A tryptophan on the first strand of cytosine deaminase gave our binding site its most distinctive landmark. The designed partner was a 93-residue minibinder.

Target sequence: MRRARFWAGGHNQRIQKSSPTLHAEIAALEGAGRQKADVYRTATLYTTLSPCSMCTGAILLYKIPRVVVGENVNFKGDEDLLRDRGVEVIIVDDQDCKDLMRRFIEERPEEWNEDIGEAA

Starting binder: QDEEATAWALLLQRAGHGAYAAVAFPDPEEPPDYGVPIDLYDDSAVLTFRFPDGSEAEVEVSYSRLPEALELLDGWAESPEETAEEILRRFSQ

Computed backbone of the complex, before any changes:
Amino acid sequence: MRRARFWAGGHNQRIQKSSPTLHAEIAALEGAGRQKADVYRTATLYTTLSPCSMCTGAILLYKIPRVVVGENVNFKGDEDLLRDRGVEVIIVDDQDCKDLMRRFIEERPEEWNEDIGEAA
Amino acid sequence: QDEEATAWALLLQRAGHGAYAAVAFPDPEEPPDYGVPIDLYDDSAVLTFRFPDGSEAEVEVSYSRLPEALELLDGWAESPEETAEEILRRFSQ
């Protein structure tokens, strides 16, 4: 029995592509490719971590109606802005997502600070 | 309770990457021109490679090996045919 279908996915590719903008959400949208606006208006974006302001801008630009967030403990982005603009935001509060991000932050703190625009 | 969100969480856990995201389109009548839809079943996942010329191929991947397949899939956007061939080679057994 099929439980779910995803069309595109991606991980954070800032290091792999030497890119200042390829957070996981942006990478997933790149994988979905160039689509007409009506296609995005039916989409759900799933992400392990609360979306930062850059990714929120992409969600709002394409009017993506629904975002499912794994956790917002290690980082909480612009969830309030998304909700104010009519986007349904669901926080799963998934322990595995929290543990994955905590481990990344502990192992790669300089990369994490760069990812969220902070100086060490 | 959202069963789709739960299955998505399992996919992300098995992807092995820290920050991960995915886009889902609930209406299959007008899918993107090409891409790699990933269907999650009770025991395994199925990757369907939809190429720009309209051709397709698919492969079933056990959940224990799904993170390996998803890591290889990073090459899809730049080299779709080579990416699909490598995944099919490793997982069509």
């Amino acid at each position: 029995m099929r439980r779910a279908r995803f069309w595109a996915g991606g991980h954070n590719q800032r290091i792999q592509k030497s890119s200042p903008t390829l957070h996981a959400e942006i990478a997933a949208l790149e994988g979905a490719g160039r689509q007409k606006a009506d296609v995005y208006r039916t989409a759900t974006l799933y992400t392990t971590l609360s979306p930062c302001s850059m990714c929120t801008g992409a969600i709002l630009l394409y009017k993506i109606p629904r975002v499912v967030v794994g956790e917002n403990v290690n980082f909480k982005g612009d969830e309030d802005l998304l909700r104010d603009r009519g986007v349904e935001v669901i926080i799963v509060d998934d322990q595995d997502c929290k543990d994955l991000m905590r481990r990344f932050i502990e192992e790669r703190p300089e990369e994490w600070n760069e990812d969220i625009g902070e100086a060490a | 309770q959202d069963e789709e969100a739960t299955a998505w969480a399992l996919l992300l856990q098995r992807a092995g990457h820290g920050a991960y995201a995915a886009v889902a389109f609930p209406d299959p009548e007008e899918p993107p021109d090409y891409g790699v839809p990933i269907d999650l079943y009770d025991d395994s996942a199925v990757l369907t490679f939809r190429f720009p010329d309209g051709s397709e191929a698919e492969v079933e991947v056990s959940y224990s090996r799904l993170p390996e397949a998803l890591e290889l899939l990073d090459g899809w956007a730049e080299s779709p045919e080579e990416t699909a061939e490598e995944i099919l080679r490793r997982f069509s057994q």

The binder laid its first strand between the target's Trp7 to Gly10 and Thr44 to Thr48, pairing backbone with backbone, while its second strand ran beside target Ala4 to Phe6. Every structure and binding effect here was predicted by computation, and none is an experimental finding. All substitutions were in the binder, and each variant was compared with the parent sequence, the best design up to that point. Only a predicted improvement was carried forward.

## Position 37

Consider Pro37 to Glu, which was predicted to leave binding alone. On the second strand, glutamate kept proline's contacts with target Arg5 and Trp7 and added a salt bridge to Arg5. Binder Asp39 already paired with that arginine, so another acid may have had little to offer.

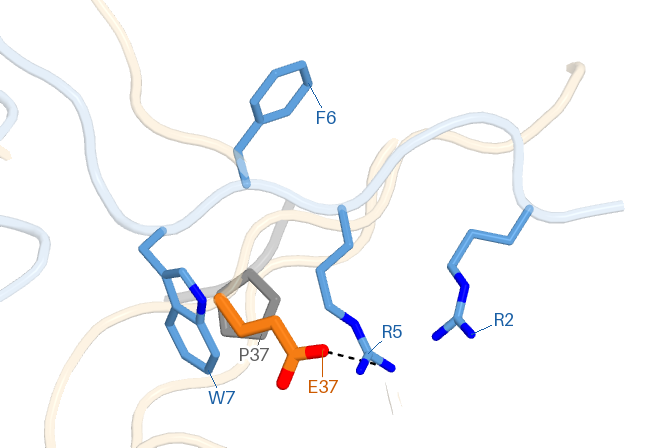
Pro37 to Glu beside target Arg5 and Trp7, with the old side chain gray, the new one orange and target residues blue. Each close-up shows one of several predicted models, with close polar atoms joined by dashes; some don't hold up in repeat predictions, and the text doesn't count them.

## Positions 17, 23, 24 and 41

With His17 to Val, Val23 to Ile, Ala24 to Tyr and Tyr41 to Trp, predicted binding strength seemed level with the parent sequence. The enlarged first-strand residues kept their backbone hydrogen bonds, and Tyr24 reached target Arg5, but loop residue 17 nearly lost target His11. Gains and losses may have cancelled.

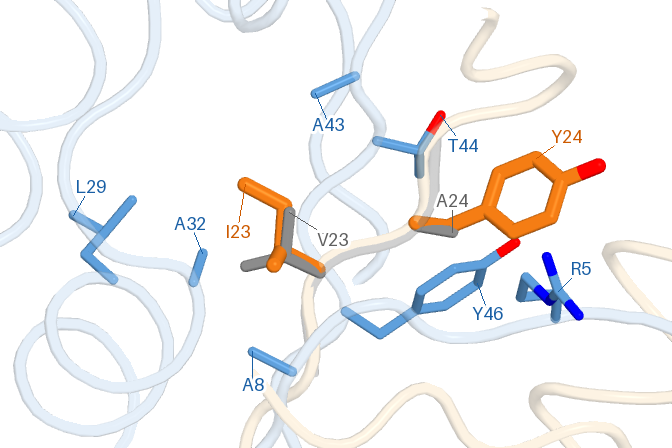
Val23 to Ile and Ala24 to Tyr, with target Arg5, Ala8, Ala43, Thr44 and Tyr46.

## Position 4

Glu4 to Gln, in the first helix, brought no predicted change against the target. The amide stayed against target Tyr46 and added a hydrogen bond to it, perhaps worth little where water could serve as well.

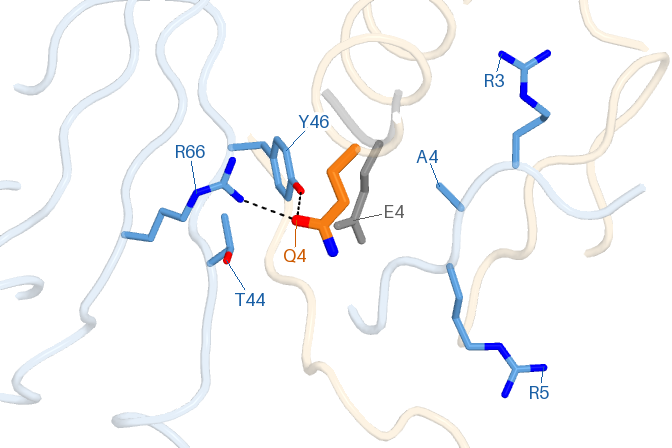
Glu4 to Gln near target Tyr46 and Arg66.

## Position 19

Now take Ala19 to Met, which was predicted to improve binding. In the loop before the first strand, alanine had offered only backbone pairing with target Asn12. Methionine kept that and extended against target Asn12, Met101 and Phe104, its flexible, nonpolar chain plausibly covering a hydrophobic patch beyond alanine's reach. This became the parent sequence.

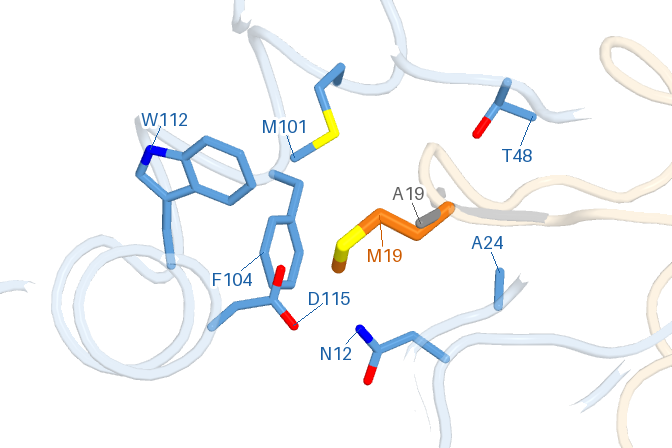
Ala19 to Met among target Asn12, Met101 and Phe104.

## Positions 11, 19, 30 and 38

For Leu11 to Val, Met19 to Val, Glu30 to Asp and Ile38 to Ala, computed binding strength was lower than the parent's. No reliable bound arrangement emerged. Leu11 had rested on target Phe6 and Met19 on the hydrophobic patch, so shortening them may have removed useful packing, though no substitution could be singled out.

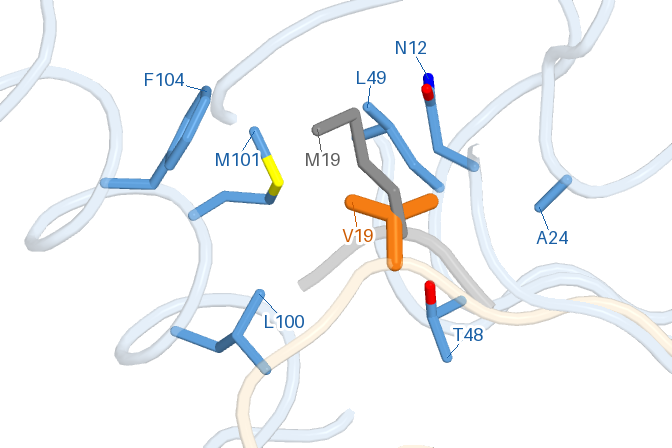
Met19 to Val with target Asn12, Met101 and Phe104.

## Position 18

Gly18 to Glu registered no predicted change from the parent sequence. This loop residue retained its backbone hydrogen bond to target Thr48 and newly touched target Leu100, Met101 and Phe104. Placing a charge beside nonpolar groups may have offset the added contact.

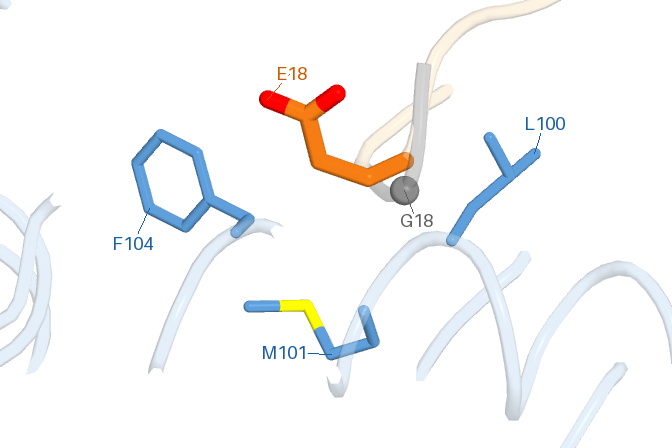
Gly18 to Glu beside target Leu100, Met101 and Phe104.

## Positions 11, 12 and 74

Consider Leu11 to Asp, Leu12 to Tyr and Asp74 to Asn, together predicted to worsen binding. The complex could not be modelled with confidence. In the parent, the leucines had met target Phe6, Thr48 and Cys97, while Asp74, on the second helix, hydrogen-bonded to the backbone and side chain of target His11. Both nonpolar packing and a polar anchor were thus at risk.

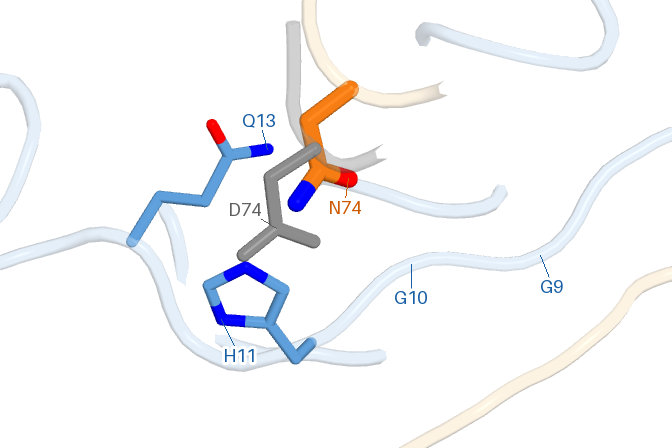
Asp74 to Asn near target His11 and Gln13.

## Positions 5, 25 and 71

Predicted binding strength for Ala5 to Leu, Phe25 to Gln and Glu71 to Tyr exceeded the parent's, and all three were carried forward. Loop residue 25 exchanged aromatic packing around target Trp7 for hydrogen bonds to target Thr42 and the Val39 backbone. Tyr71 settled against target His11, which glutamate had only grazed, while Leu5 merely brushed target Val68. The amide and the new ring both looked useful, but their effects were not separated.

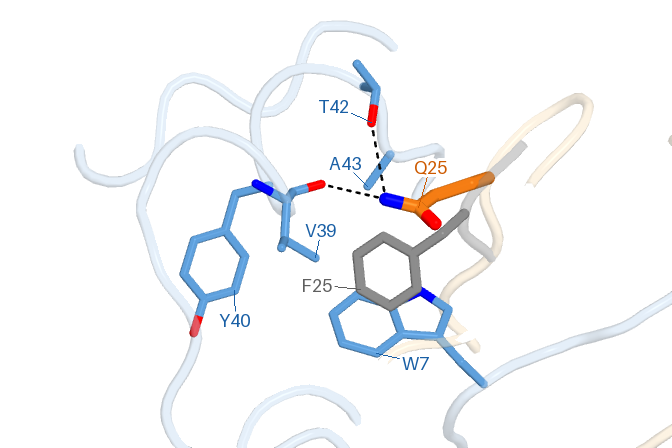
Phe25 to Gln with target Trp7, Val39 and Thr42.

## Positions 8, 22, 26 and 39

Trp8 to Leu, Ala22 to Pro, Pro26 to Leu and Asp39 to Glu made a predicted regression from the parent sequence. The binder shifted: residue 22 paired with target Asn12 instead of Tyr46, and residue 39 lost its salt bridges to target Arg2 and Arg5. Proline lacks a backbone NH, so it may have disrupted the strand's original alignment.

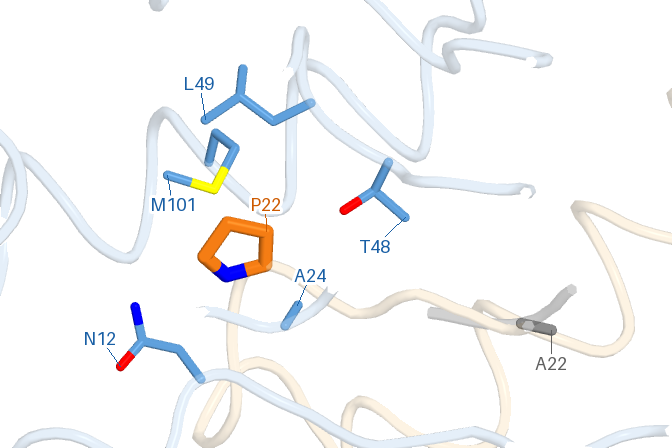
Ala22 to Pro near target Asn12, Leu49 and Met101, with the old binder laid onto the new pose.

## Positions 4, 19 and 31

Take Glu4 to Leu, Met19 to Tyr and Pro31 to Lys, which were predicted to worsen binding greatly. Leu4 gave up a hydrogen bond to target Tyr46 and a salt bridge to target Arg66, while Lys31 brought positive charge close to target Arg5. Tyr19 gained contacts, including a hydrogen bond to target His23, but unfavorable charge changes or the ring's bulk may have outweighed them.

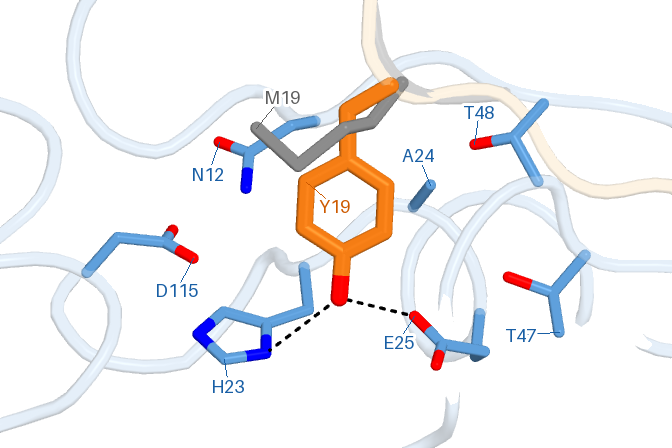
Met19 to Tyr among target Asn12, His23 and Ala24.

## Positions 4, 6 and 8

With Glu4 to Trp, Thr6 to Asp and Trp8 to Thr, modelled binding strength fell below the parent's. Residue 4 again lost its polar partners, Asp6 found no lasting contact, and Thr8 reached target Tyr46 and Val68 but no longer Phe6 or Thr47. The first helix seemed to have surrendered more than it gained.

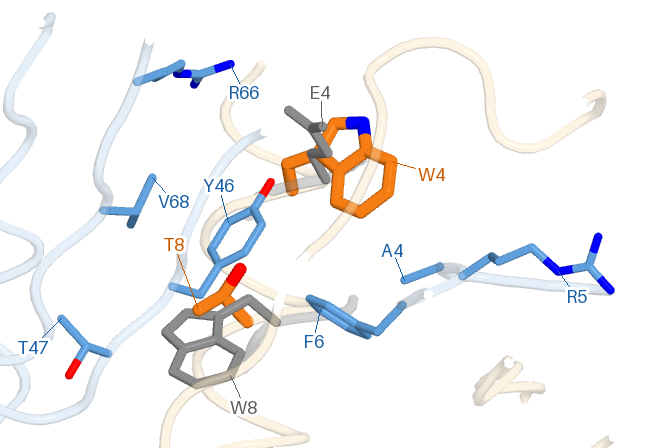
Trp8 to Thr and Glu4 to Trp, with target Phe6, Tyr46, Arg66 and Val68.

## Positions 38, 39 and 74

Ile38 to Phe, Asp39 to Gln and Asp74 to Tyr amounted to a large predicted regression. No dependable placement was found. The variant removed the acids that had engaged target Arg2, Arg5 and His11, and enlarged a strand residue paired with target Phe6; any of these could have contributed.

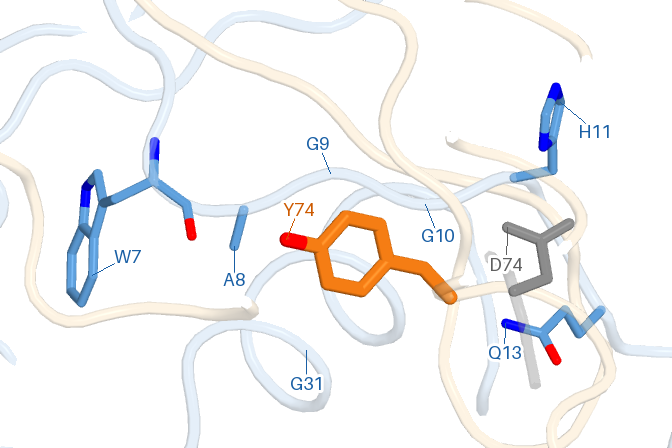
Asp74 to Tyr near target His11 and Gln13, with the variant laid onto the earlier design's pose.

## Positions 15, 26 and 70

Consider Ala15 to Tyr, Pro26 to Tyr and Leu70 to Asn, collectively predicted to weaken binding. Tyr26 lay against target Arg5, Phe6 and Trp7, away from proline's partner Thr42. Both residue 15 and binder Asp74 lost backbone-mediated hydrogen bonds with target His11, while Asn70 made only glancing contact. The rings may have found new packing at the expense of the original fit.

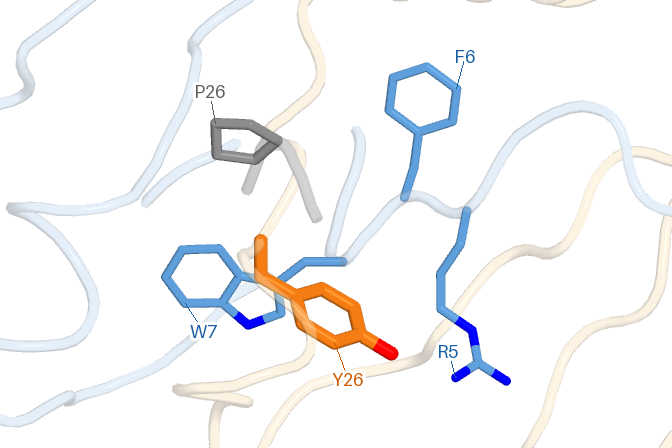
Pro26 to Tyr near target Arg5, Phe6 and Trp7, with the old binder laid onto the new pose.

## Position 26

Predicted binding strength for Pro26 to Lys was higher, making this the parent sequence. Where proline had simply touched target Thr42, lysine formed a backbone hydrogen bond with it, and binder Gln25 gained one to target Trp7. Freeing the backbone NH may have helped extend the strand pairing. Leucine and tyrosine offered that NH too, but had come with other substitutions and altered poses.

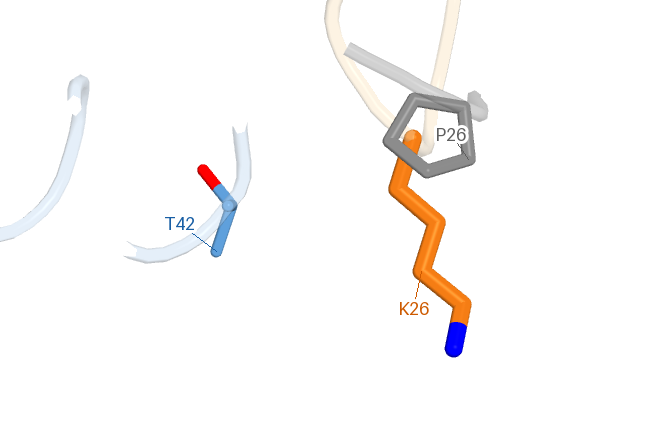
Pro26 to Lys beside target Thr42.

## Position 38

Against the target, Ile38 to Trp was a predicted step back. Tryptophan preserved the backbone pairing with target Phe6 and added packing against Phe6, Ala8 and Gly9. However, binder Val23 lost its packing against target Ala8, and Gln25 its hydrogen bond to target Trp7. The large ring probably crowded the neighboring strand's contacts.

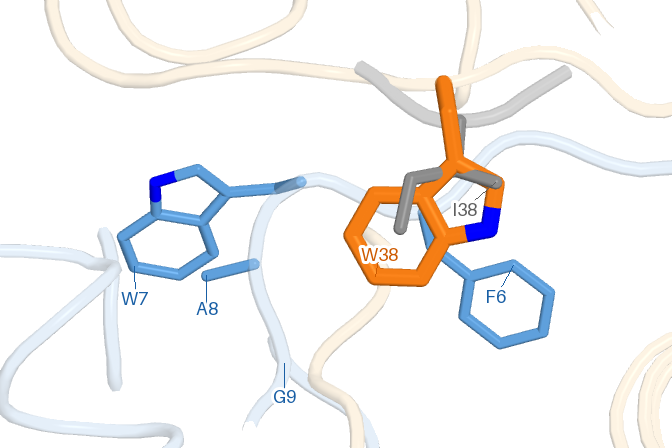
Ile38 to Trp among target Phe6, Trp7, Ala8 and Gly9.

## Positions 10, 16 and 36

Take Leu10 to Arg, Gly16 to Ser and Val36 to Ser, which were predicted to improve binding and were kept. Leucine had lacked a stable partner, whereas Arg10 touched target Val92 and formed a salt bridge with target Asp94. Ser16 gained packing and a backbone hydrogen bond at target His11. These gains may have outweighed residue 36's lost pairing with target Trp7 and binder Trp8's departure from target Tyr46.

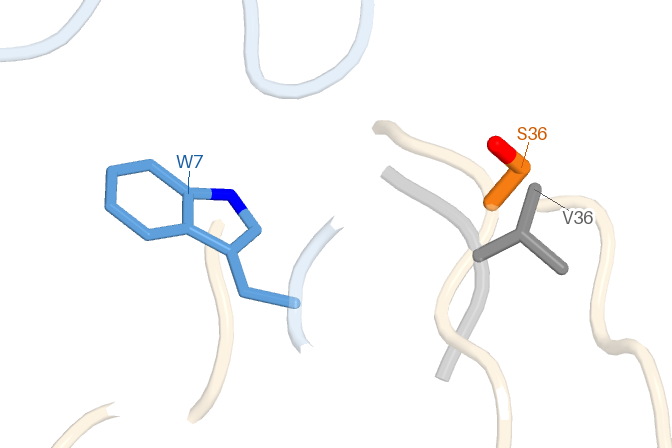
Val36 to Ser beside target Trp7.

## Positions 6, 8 and 37

For Thr6 to Lys, Trp8 to Ala and Pro37 to Phe, expected binding strength matched the parent's. Lys6 reached target Ile90 and Val92, residue 8 traded target Arg3 and Ala4 for Tyr46, and residue 37 moved from target Arg5 to Trp7. The first helix apparently tolerated rearrangement, even without its tryptophan.

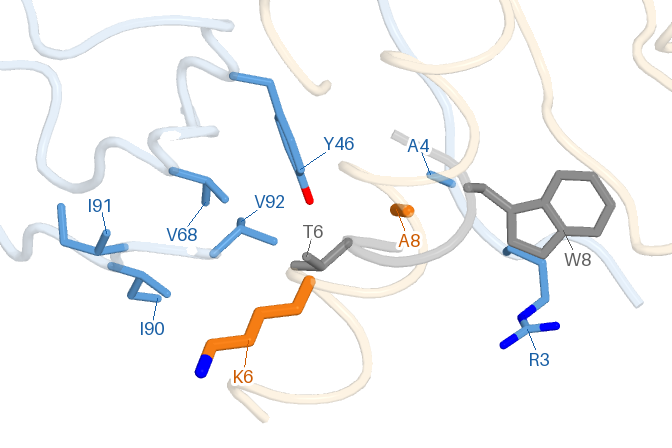
Trp8 to Ala and Thr6 to Lys, with target Ala4, Tyr46, Ile90 and Val92.

## Positions 4, 20, 21 and 34

Glu4 to Ser, Tyr20 to Leu, Ala21 to Ser and Tyr34 to Ser produced a severe predicted regression. No trustworthy complex emerged. Tyr20 had covered target Gly9, Gly10 and His11, and Ala21 had nestled against target Ala24, Glu25 and Thr47. Removing the ring and introducing a hydroxyl may have upset this central fit, although Glu4 and Tyr34 had also supplied polar contacts.

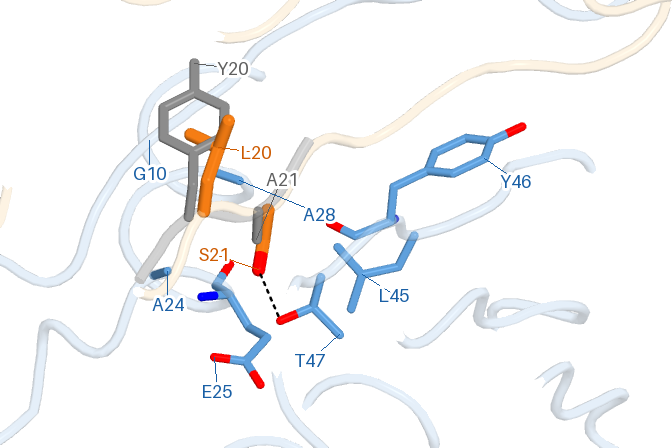
Ala21 to Ser and Tyr20 to Leu, with target Gly10, Ala24, Glu25 and Thr47.

## Positions 7, 13, 31 and 37

Consider Ala7 to Glu, Gln13 to Phe, Pro31 to Asp and Pro37 to Phe, which were predicted to improve binding and were retained. In the first helix, Phe13 gave up a hydrogen bond to target Thr48 but broadened its packing from Thr48 and Cys97 to include Tyr46 and Thr47. Phe37 spanned target Arg5 and Trp7, while Glu7 and Asp31 made little contact. Phe13 was a plausible contributor, though never tested alone.

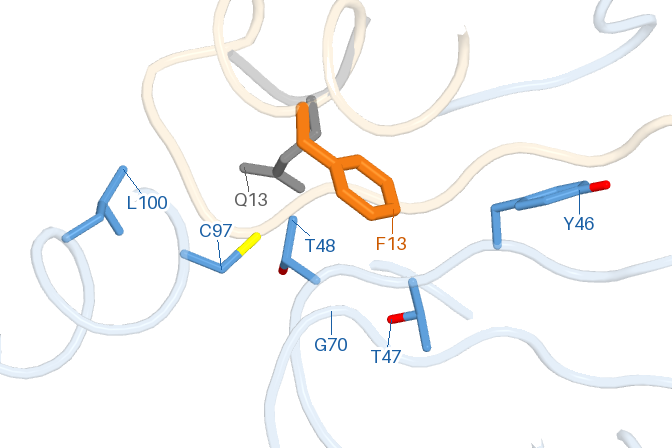
Gln13 to Phe among target Tyr46, Thr47, Thr48 and Cys97.

## What the target favored

That last variant was the best overall, with a confidently modelled interface and far better predicted binding than the start.

Final binder: QDEELTEWARLLFRASHGMYAAVAQKDPEEDPDYGSFIDLYDDSAVLTFRFPDGSEAEVEVSYSRLPEALYLLDGWAESPEETAEEILRRFSQ

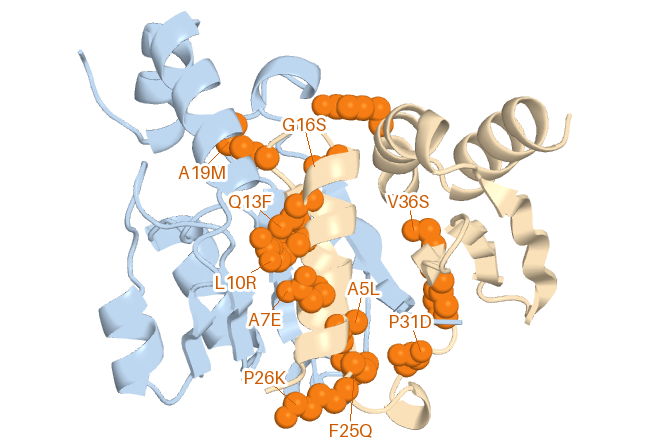
The final complex, with the target pale blue, the binder pale orange and side chains changed from the start as orange spheres.

The predictions favored an interface built on backbone pairing: binder residues 19 to 24 between the target's strands, and 38 and 40 beside target Phe6 and Ala4. Within it, they favored retaining Tyr20 over the target's glycines, small Ala21 and Ala22, and moderately sized Ile38. Single substitutions supported methionine at 19, against target Met101 and Phe104, and lysine over proline at 26, although in the final model Lys26 had lost its Thr42 bond and approached the like-charged target Arg66.

Evidence from combined substitutions favored a hydrogen-bonding amide at 25, aromatic rings at 13 and 71, serine at 16 beside target His11, and complementary charges: Arg10 facing target Asp94, and Asp39 facing target Arg5. Asp74 also appeared worth preserving for its hydrogen bonds to target His11.

The predictions argued against tryptophan at 38 and, less directly, against proline within the first strand, positive charge at 31 and removal of the acids at 39 and 74. Extra contacts often brought no predicted benefit, especially when they disturbed ones already in place.